Q: The target is a bacterial carboxymuconolactone decarboxylase-like domain-containing protein, possibly just one domain of it. Its sequence is: MTEARVPRLPLQEAKAAADGAGVPDYMAELSIFQVLLNHPTLARAINDLLATMLWHGRLALRLRELAIMRIGWLTACDYEWTQHWRVACGLGVPAEDLLGVRDWSTHDGFGAVERAVLAATDEVVRDGAVSAQTWGACERELGADSAVLIELVTAIGAWRMIASMLHSLEVPLEDGVSSWPPHGQPPSR

The starting design is a 93-residue minibinder: SEEEEILEKLFEVMEGADEEDLEEKLEAIEEIAKLSSEPSKIARRLVDSMSDELLAFLKKNALKELNKAQKRGNGFALFFFEQAGIKYLERQQ

Backbone model:
Amino acid sequence: MTEARVPRLPLQEAKAAADGAGVPDYMAELSIFQVLLNHPTLARAINDLLATMLWHGRLALRLRELAIMRIGWLTACDYEWTQHWRVACGLGVPAEDLLGVRDWSTHDGFGAVERAVLAATDEVVRDGAVSAQTWGACERELGADSAVLIELVTAIGAWRMIASMLHSLEVPLEDGVSSWPPHGQPPSR
Amino acid sequence: SEEEEILEKLFEVMEGADEEDLEEKLEAIEEIAKLSSEPSKIARRLVDSMSDELLAFLKKNALKELNKAQKRGNGFALFFFEQAGIKYLERQQ
């Protein structure tokens, strides 16, 4: 059986819990929120955090998705990689750039801004902090806007936390969703 | 039915969408979808009814429109573009 460690609410119960918590109904279609809505107050807080970065942030959506994809790859998180592949492709981010995060130092499609963001992503995931050199690159490429820089570090931390929740709670992909697009190949161990 | 009336209205709004009116139409789509007890379901039905040409147009304009929607706080637009993009890719396979 493909069950999370905390049972997912059935869809109609998840939608009712989402409505009661102030979470949009479309979030209740995701397995992660079907699990999280067992705790409606926390689900609302997490949704608000993500929505803030998505809808009230200054970090370009392309850069955020590339960072998320890199986190999914580094943490071997099937759910995070697979769901954000679908999101990013649907939003028009080129598939070759999404694949490029697997070895971004050699990907010709990435310029200085992408490389700065992905370096920061690697350092936060590996070390818990962005180095002075990478921070300087982020300042140069993102315009030294404090709000954007705070958002970048916060987004990396948030999706690292989400990867940890997905792994620890063993959240399965939704029915009919194929693992590790486009070819089904997870990261090497 | 009420749901079918909502869907028909949504389809009328999206008919003939172009780059100049897309933002306004997306805001209208959100407001009309809220008339349904299940906005996500009705939005998915709308996407299912769209032509390949309209889906391709939406995919082409998604990042530009979502950058605009980001500033306006329109989370429904993200869901809508995700569904449209997924549908488009499914039909190309």

What is the site like?

A: It combines helices and loops, with the target's aromatic Y26 and W55, aliphatic L54, L61 and L91, and charged E29 and R86. All structures and outcomes here are computed, so statements about binding describe predicted interface quality, with no experiment behind them.

Q: How is L66Y, in the binder's fourth helix, expected to affect binding?

A: Binding is probably unchanged, so the starting design stays. Leucine lies against target W55, L61 and L91. Tyrosine keeps the two leucine contacts and trades W55 for a hydrogen bond to target R64, apparently an even exchange.

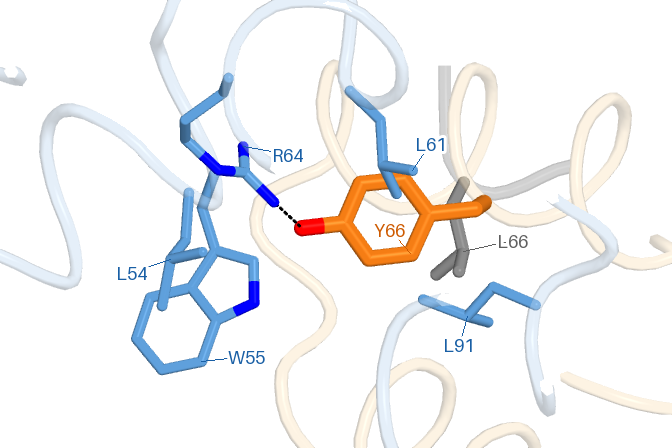
L66Y near target L54, W55, L61, R64 and L91, with the old side chain gray, the new one orange and target residues blue. Only one of the repeated predictions is pictured each time, with dashes for its possible hydrogen bonds; the description keeps to bonds found in a majority of the models.

Q: Does L66A impair binding?

A: No, predicted binding improves, making this the best design so far. Alanine only grazes target L61 and L91, and binder L63 loses its packing against L91. Lost contacts do not explain a gain, but a smaller side chain may let the helix settle more comfortably.

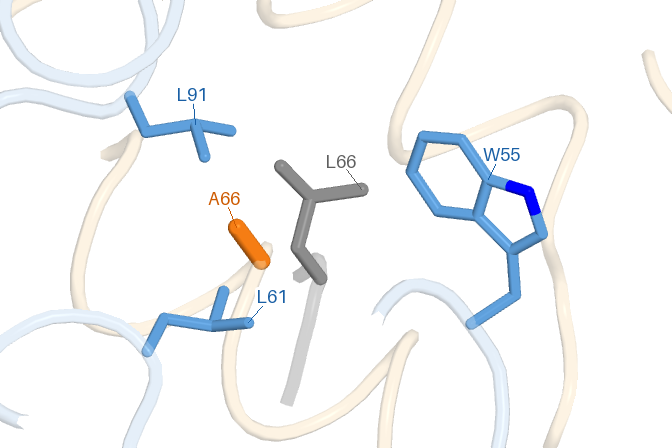
L66A beside target W55, L61 and L91.

Q: With A66 carried forward, is binding diminished by F79L in the fifth helix?

A: No, it is predicted to be undiminished, though no better, so F79 stays. Phenylalanine rests against target Y26, whereas leucine meets target W55. One hydrophobic contact seems to stand in for another.

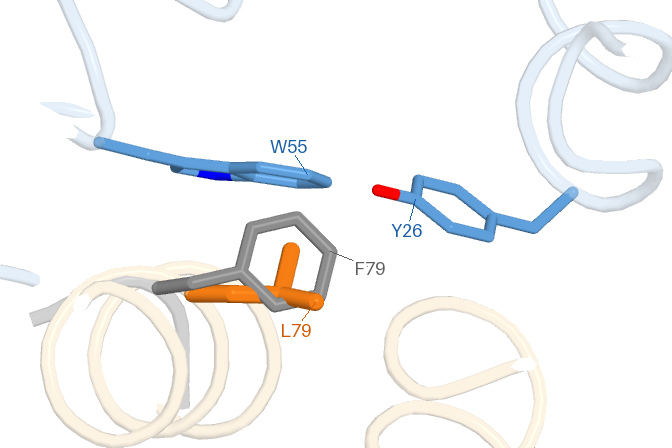
F79L with target Y26 and W55, the old binder laid onto the new pose.

Q: Is the E38Q candidate worse at binding than the best design so far?

A: No, it is modelled as equivalent and is not kept. This loop glutamate only brushes target K15 and D25, and glutamine makes no lasting contact, so the charge appears to matter little.

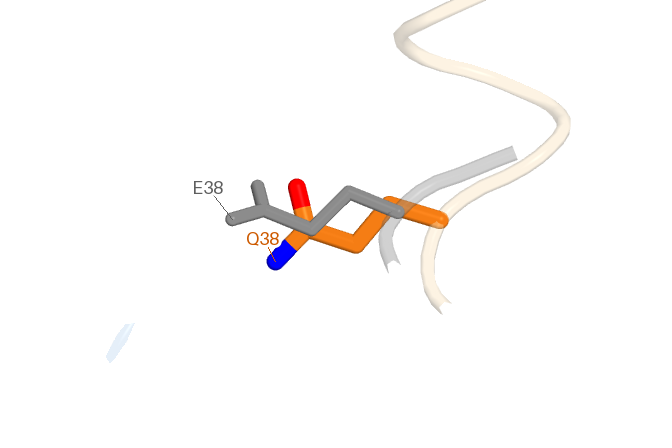
E38Q, with the old binder laid onto the new pose and no target residue near enough to draw.

Q: Does E38Y improve on the best design so far?

A: No, predicted binding is on a par, and E38 remains. Tyrosine leans on target D25 where glutamate hardly reaches it, but an aromatic ring probably gains little from that acidic partner.

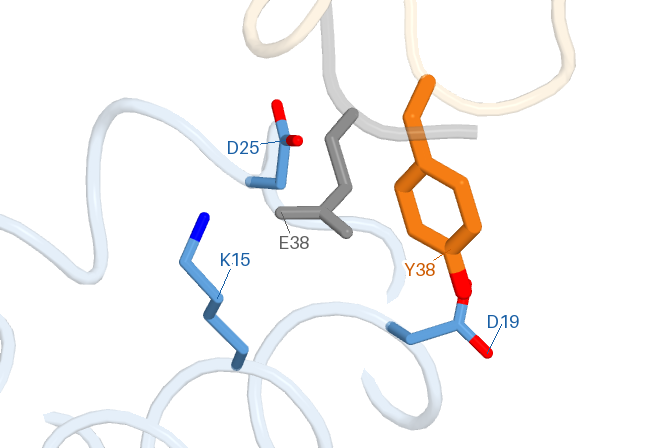
E38Y near target K15, D19 and D25.

Q: Does G75P, in the fifth helix, make a better binder?

A: Yes, a far better one by prediction, and it is carried forward. Glycine scarcely reaches target W55, while proline fits against both W55 and H56. Binder Q70 also gains contact with target R58. The ring supplies nonpolar surface, and its rigidity may help near the start of a helix, where proline is well tolerated.

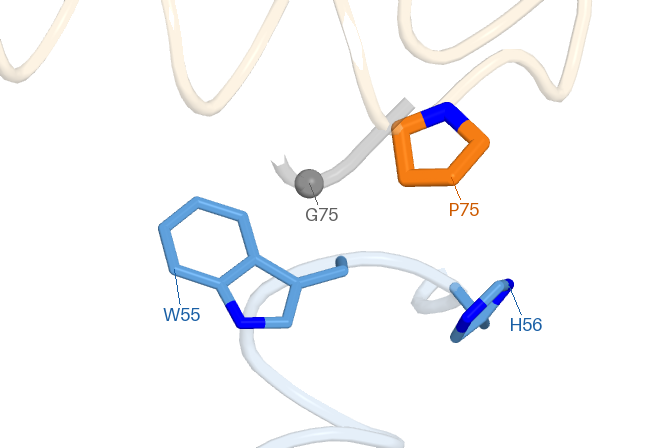
G75P beside target W55 and H56.

Q: With A66 and P75 in place, what is the expected outcome of A62Y/E90Q?

A: Probably greatly diminished binding, so both are dropped. Binder A62 sits against target L91, and binder E90 forms a salt bridge with target R86. The candidate cannot be placed reliably on the target. Crowding by tyrosine or loss of the charge pair could be responsible, but neither substitution is tested alone.

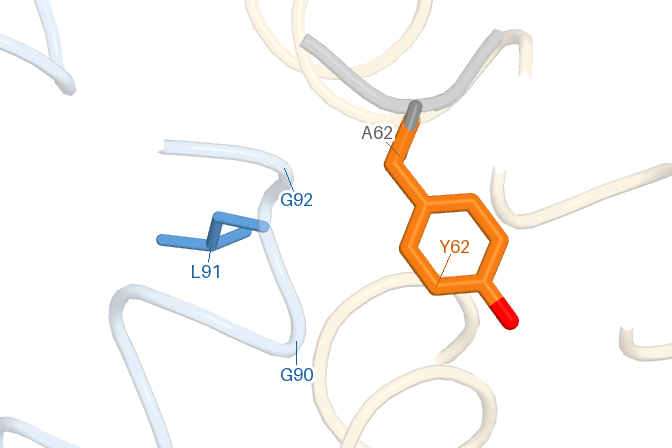
A62Y near target G90, L91 and G92.

Q: Does L78D, in the fifth helix, impair binding?

A: Yes, predicted binding is severely impaired, and L78 stays. Leucine lies against target W55, while the aspartate candidate has no dependable bound arrangement. Burying a negative charge beside that ring is probably costly.

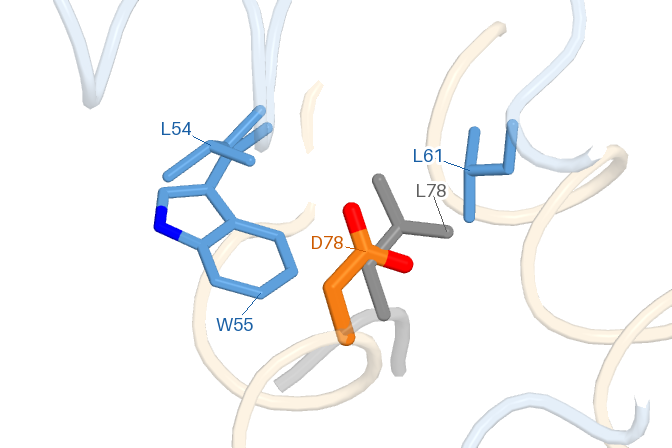
L78D near target L54, W55 and L61.

Q: Is binding diminished in the A66Y candidate?

A: Yes, greatly in the prediction, so alanine stays. Tyrosine presses on target L61 and L91, which alanine only grazes, and hydrogen-bonds to target R64 and the L54 backbone. However, binder Q70 loses its packing against target R58 and L61. Tyrosine matches leucine earlier, and both fall behind alanine, suggesting that bulk here hinders the surrounding fit.

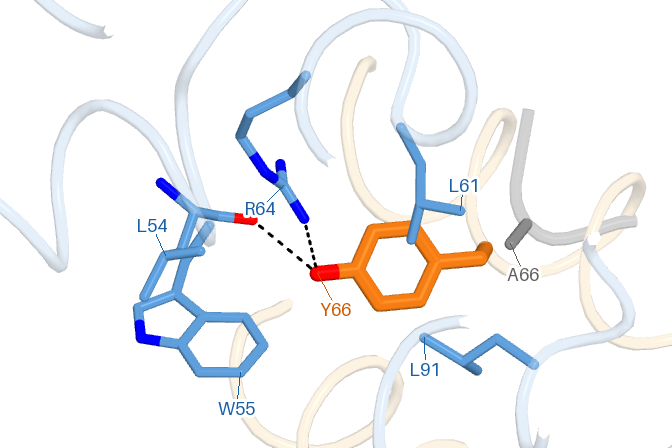
A66Y among target L54, W55, L61, R64 and L91.

Q: Is S40Y, in the third helix, worse than the best design so far?

A: Yes, it is predicted to bind worse and is set aside. Both side chains touch target Y26, but with tyrosine, binder R44 loses Y26 and binder Q70 loses target R58. The larger ring may shift its neighbours, outweighing a new contact between binder E82 and target L91.

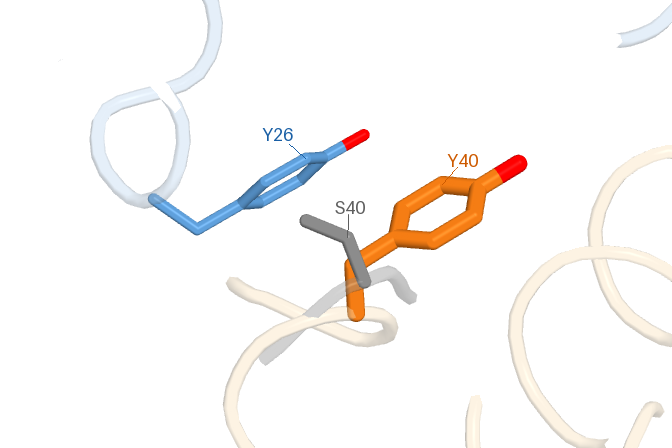
S40Y beside target Y26.

Q: Does F79W improve binding over the best design so far?

A: No, computed binding declines sharply, and F79 remains. Phenylalanine now touches both target Y26 and W55, while tryptophan keeps only Y26. Despite some gains elsewhere, binder R44, Q70 and P75 lose target Y26, R58 and H56, respectively. Tryptophan may be too large for this space.

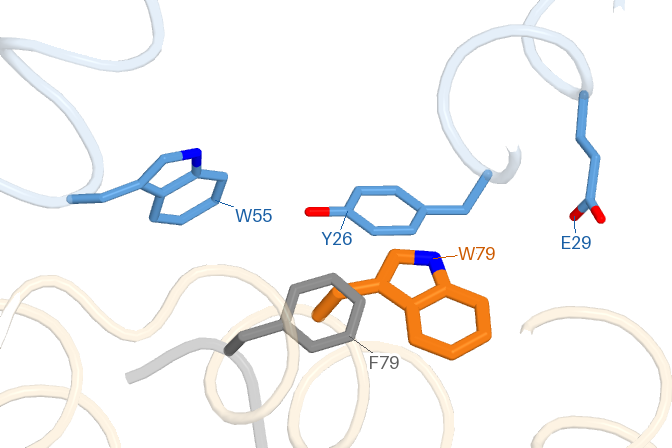
F79W with target Y26, E29 and W55.

Q: Is the candidate with L63M, in the fourth helix, a better binder?

A: No, the two are predicted to be on par, so L63 stays. Both residues make a backbone-to-backbone hydrogen bond with target L91 and touch G92. Methionine adds packing against target L91 and V93 without evident benefit, so the shared backbone bond may be what counts.

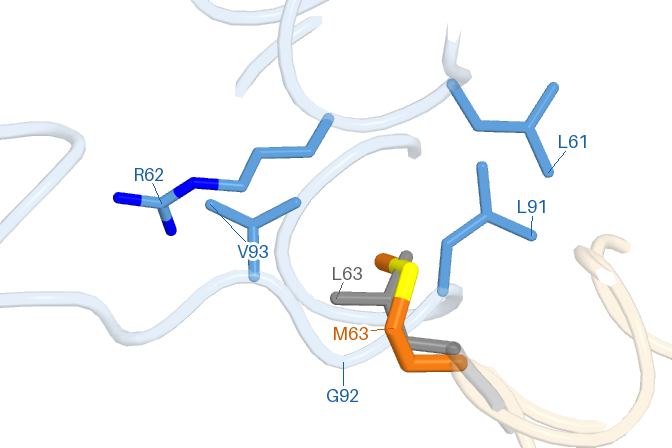
L63M near target L61, R62, L91, G92 and V93.

Q: What binding outcome is expected for K59T/F79W?

A: Probably much weaker binding, and neither is kept. Binder K59, in the fourth helix, skims target C89, G90 and G92, while threonine holds no steady contact. Binder W79 again keeps target Y26 and loses W55. Since F79W alone causes a large drop, it could account for this one, leaving the effect of K59T unclear.

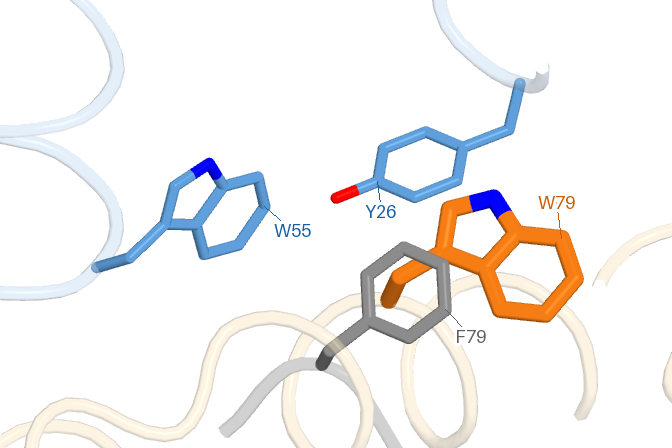
F79W beside target Y26 and W55.

Q: Does Q70I, in the fourth helix, impair binding?

A: Yes, modelled binding suffers heavily, so Q70 stays. Glutamine hydrogen-bonds to the backbone of target G57 and L59 and nestles against G57, R58 and L61. Isoleucine contacts target L54, W55 and L61 instead. Its side chain cannot form hydrogen bonds, which probably leaves the target loop without a polar partner.

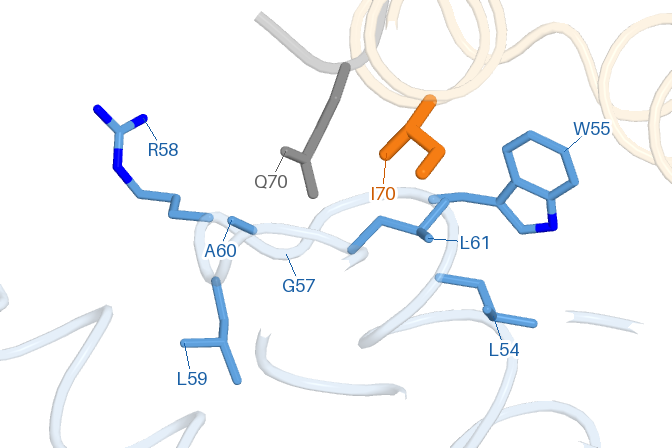
Q70I with target L54, W55 and the stretch from G57 to L61.

Q: Is binding diminished by K41G in the third helix?

A: No, it is computed to be about the same, and K41 is retained. Lysine touches target D25, while glycine has no stable contact, suggesting that this interaction is dispensable.

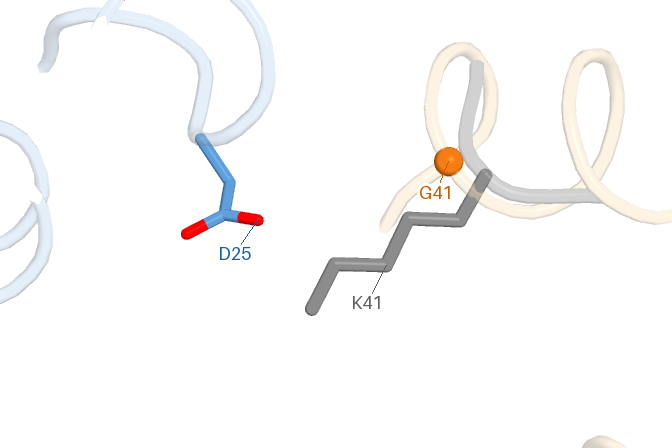
K41G near target D25.

Q: Is the Q70L candidate worse than the best design so far?

A: Yes, it is predicted to bind far worse and is dropped. Leucine meets target W55, G57 and L61 but gives up glutamine's hydrogen bonds. A new bond from binder N67 to the target L61 backbone does not compensate. As with isoleucine, the missing amide is the likely cause.

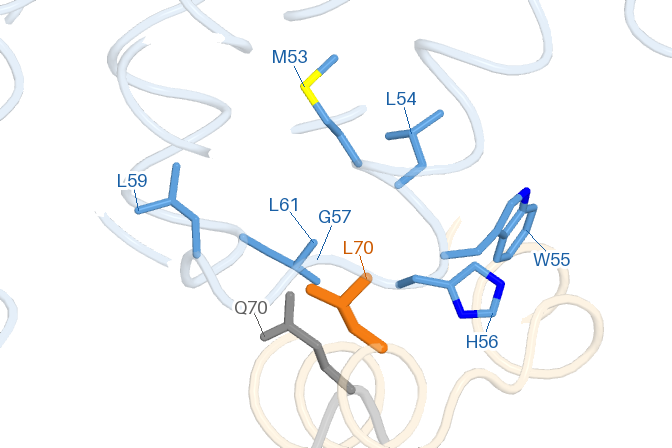
Q70L with target residues including W55, G57, L59 and L61.

Q: Does G85T, in the fifth helix, improve binding?

A: No, predicted binding falls steeply, so glycine stays. Glycine lies just within reach of target G90, and threonine presses against it and hydrogen-bonds to its backbone. Meanwhile, binder R44, Q70 and F79 lose target Y26, R58 and W55, respectively. The added bulk may push the binder out of position.

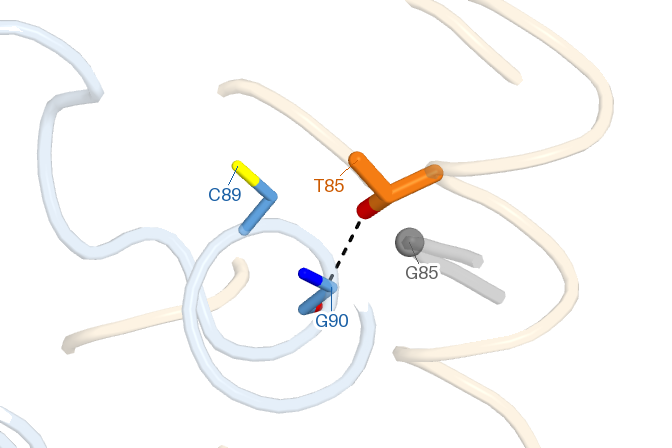
G85T beside target C89 and G90.

Q: Is L78I/F81L, also in the fifth helix, a better binder than the best design so far?

A: Yes, it is predicted to be better, and both substitutions are kept. Isoleucine preserves leucine's contact with target W55. Binder F81 grazes target G90 and L91, whereas L81 grazes only G90, and binder E82 gains packing against L91. The helix may sit more snugly, but neither substitution can be credited alone.

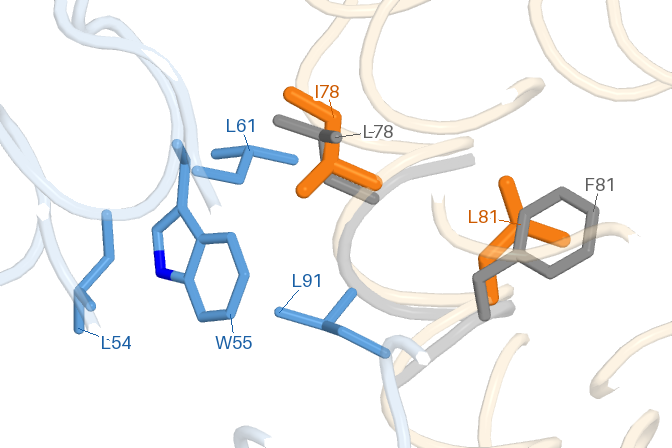
L78I/F81L near target L54, W55, L61 and L91.

Q: Which design is best overall?

A: The one carrying L66A/G75P/L78I/F81L, which has a confidently modelled interface and is predicted to bind far better than the start. Its sequence is: SEEEEILEKLFEVMEGADEEDLEEKLEAIEEIAKLSSEPSKIARRLVDSMSDELLAFLKKNALKEANKAQKRGNPFAIFFLEQAGIKYLERQQ

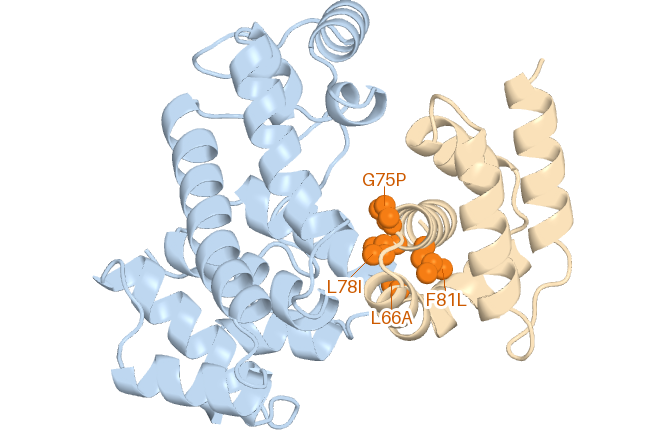
The final complex, with the target pale blue, the binder pale orange and the side chains that differ from the start as orange spheres.

Q: What does this target want from a binder?

A: The predictions favor closely fitted nonpolar side chains around target W55: binder P75, I78 and F79, the last also reaching target Y26. They favor glutamine at binder position 70, bonding to the backbone of target G57 and L59. Binder A62, E82 and the L63 backbone meet target L91, while binder R44 and E90 form salt bridges with target E29 and R86, though neither bridge is tested alone.

They also favor small residues at binder positions 40, 66 and 85, where larger ones cost contacts elsewhere. The substitutions tried at binder positions 38, 41 and 63 make little difference. The things to avoid in the binder are aspartate at 78, tryptophan at 79, a hydrophobic replacement for Q70, and extra bulk where the surfaces already lie close.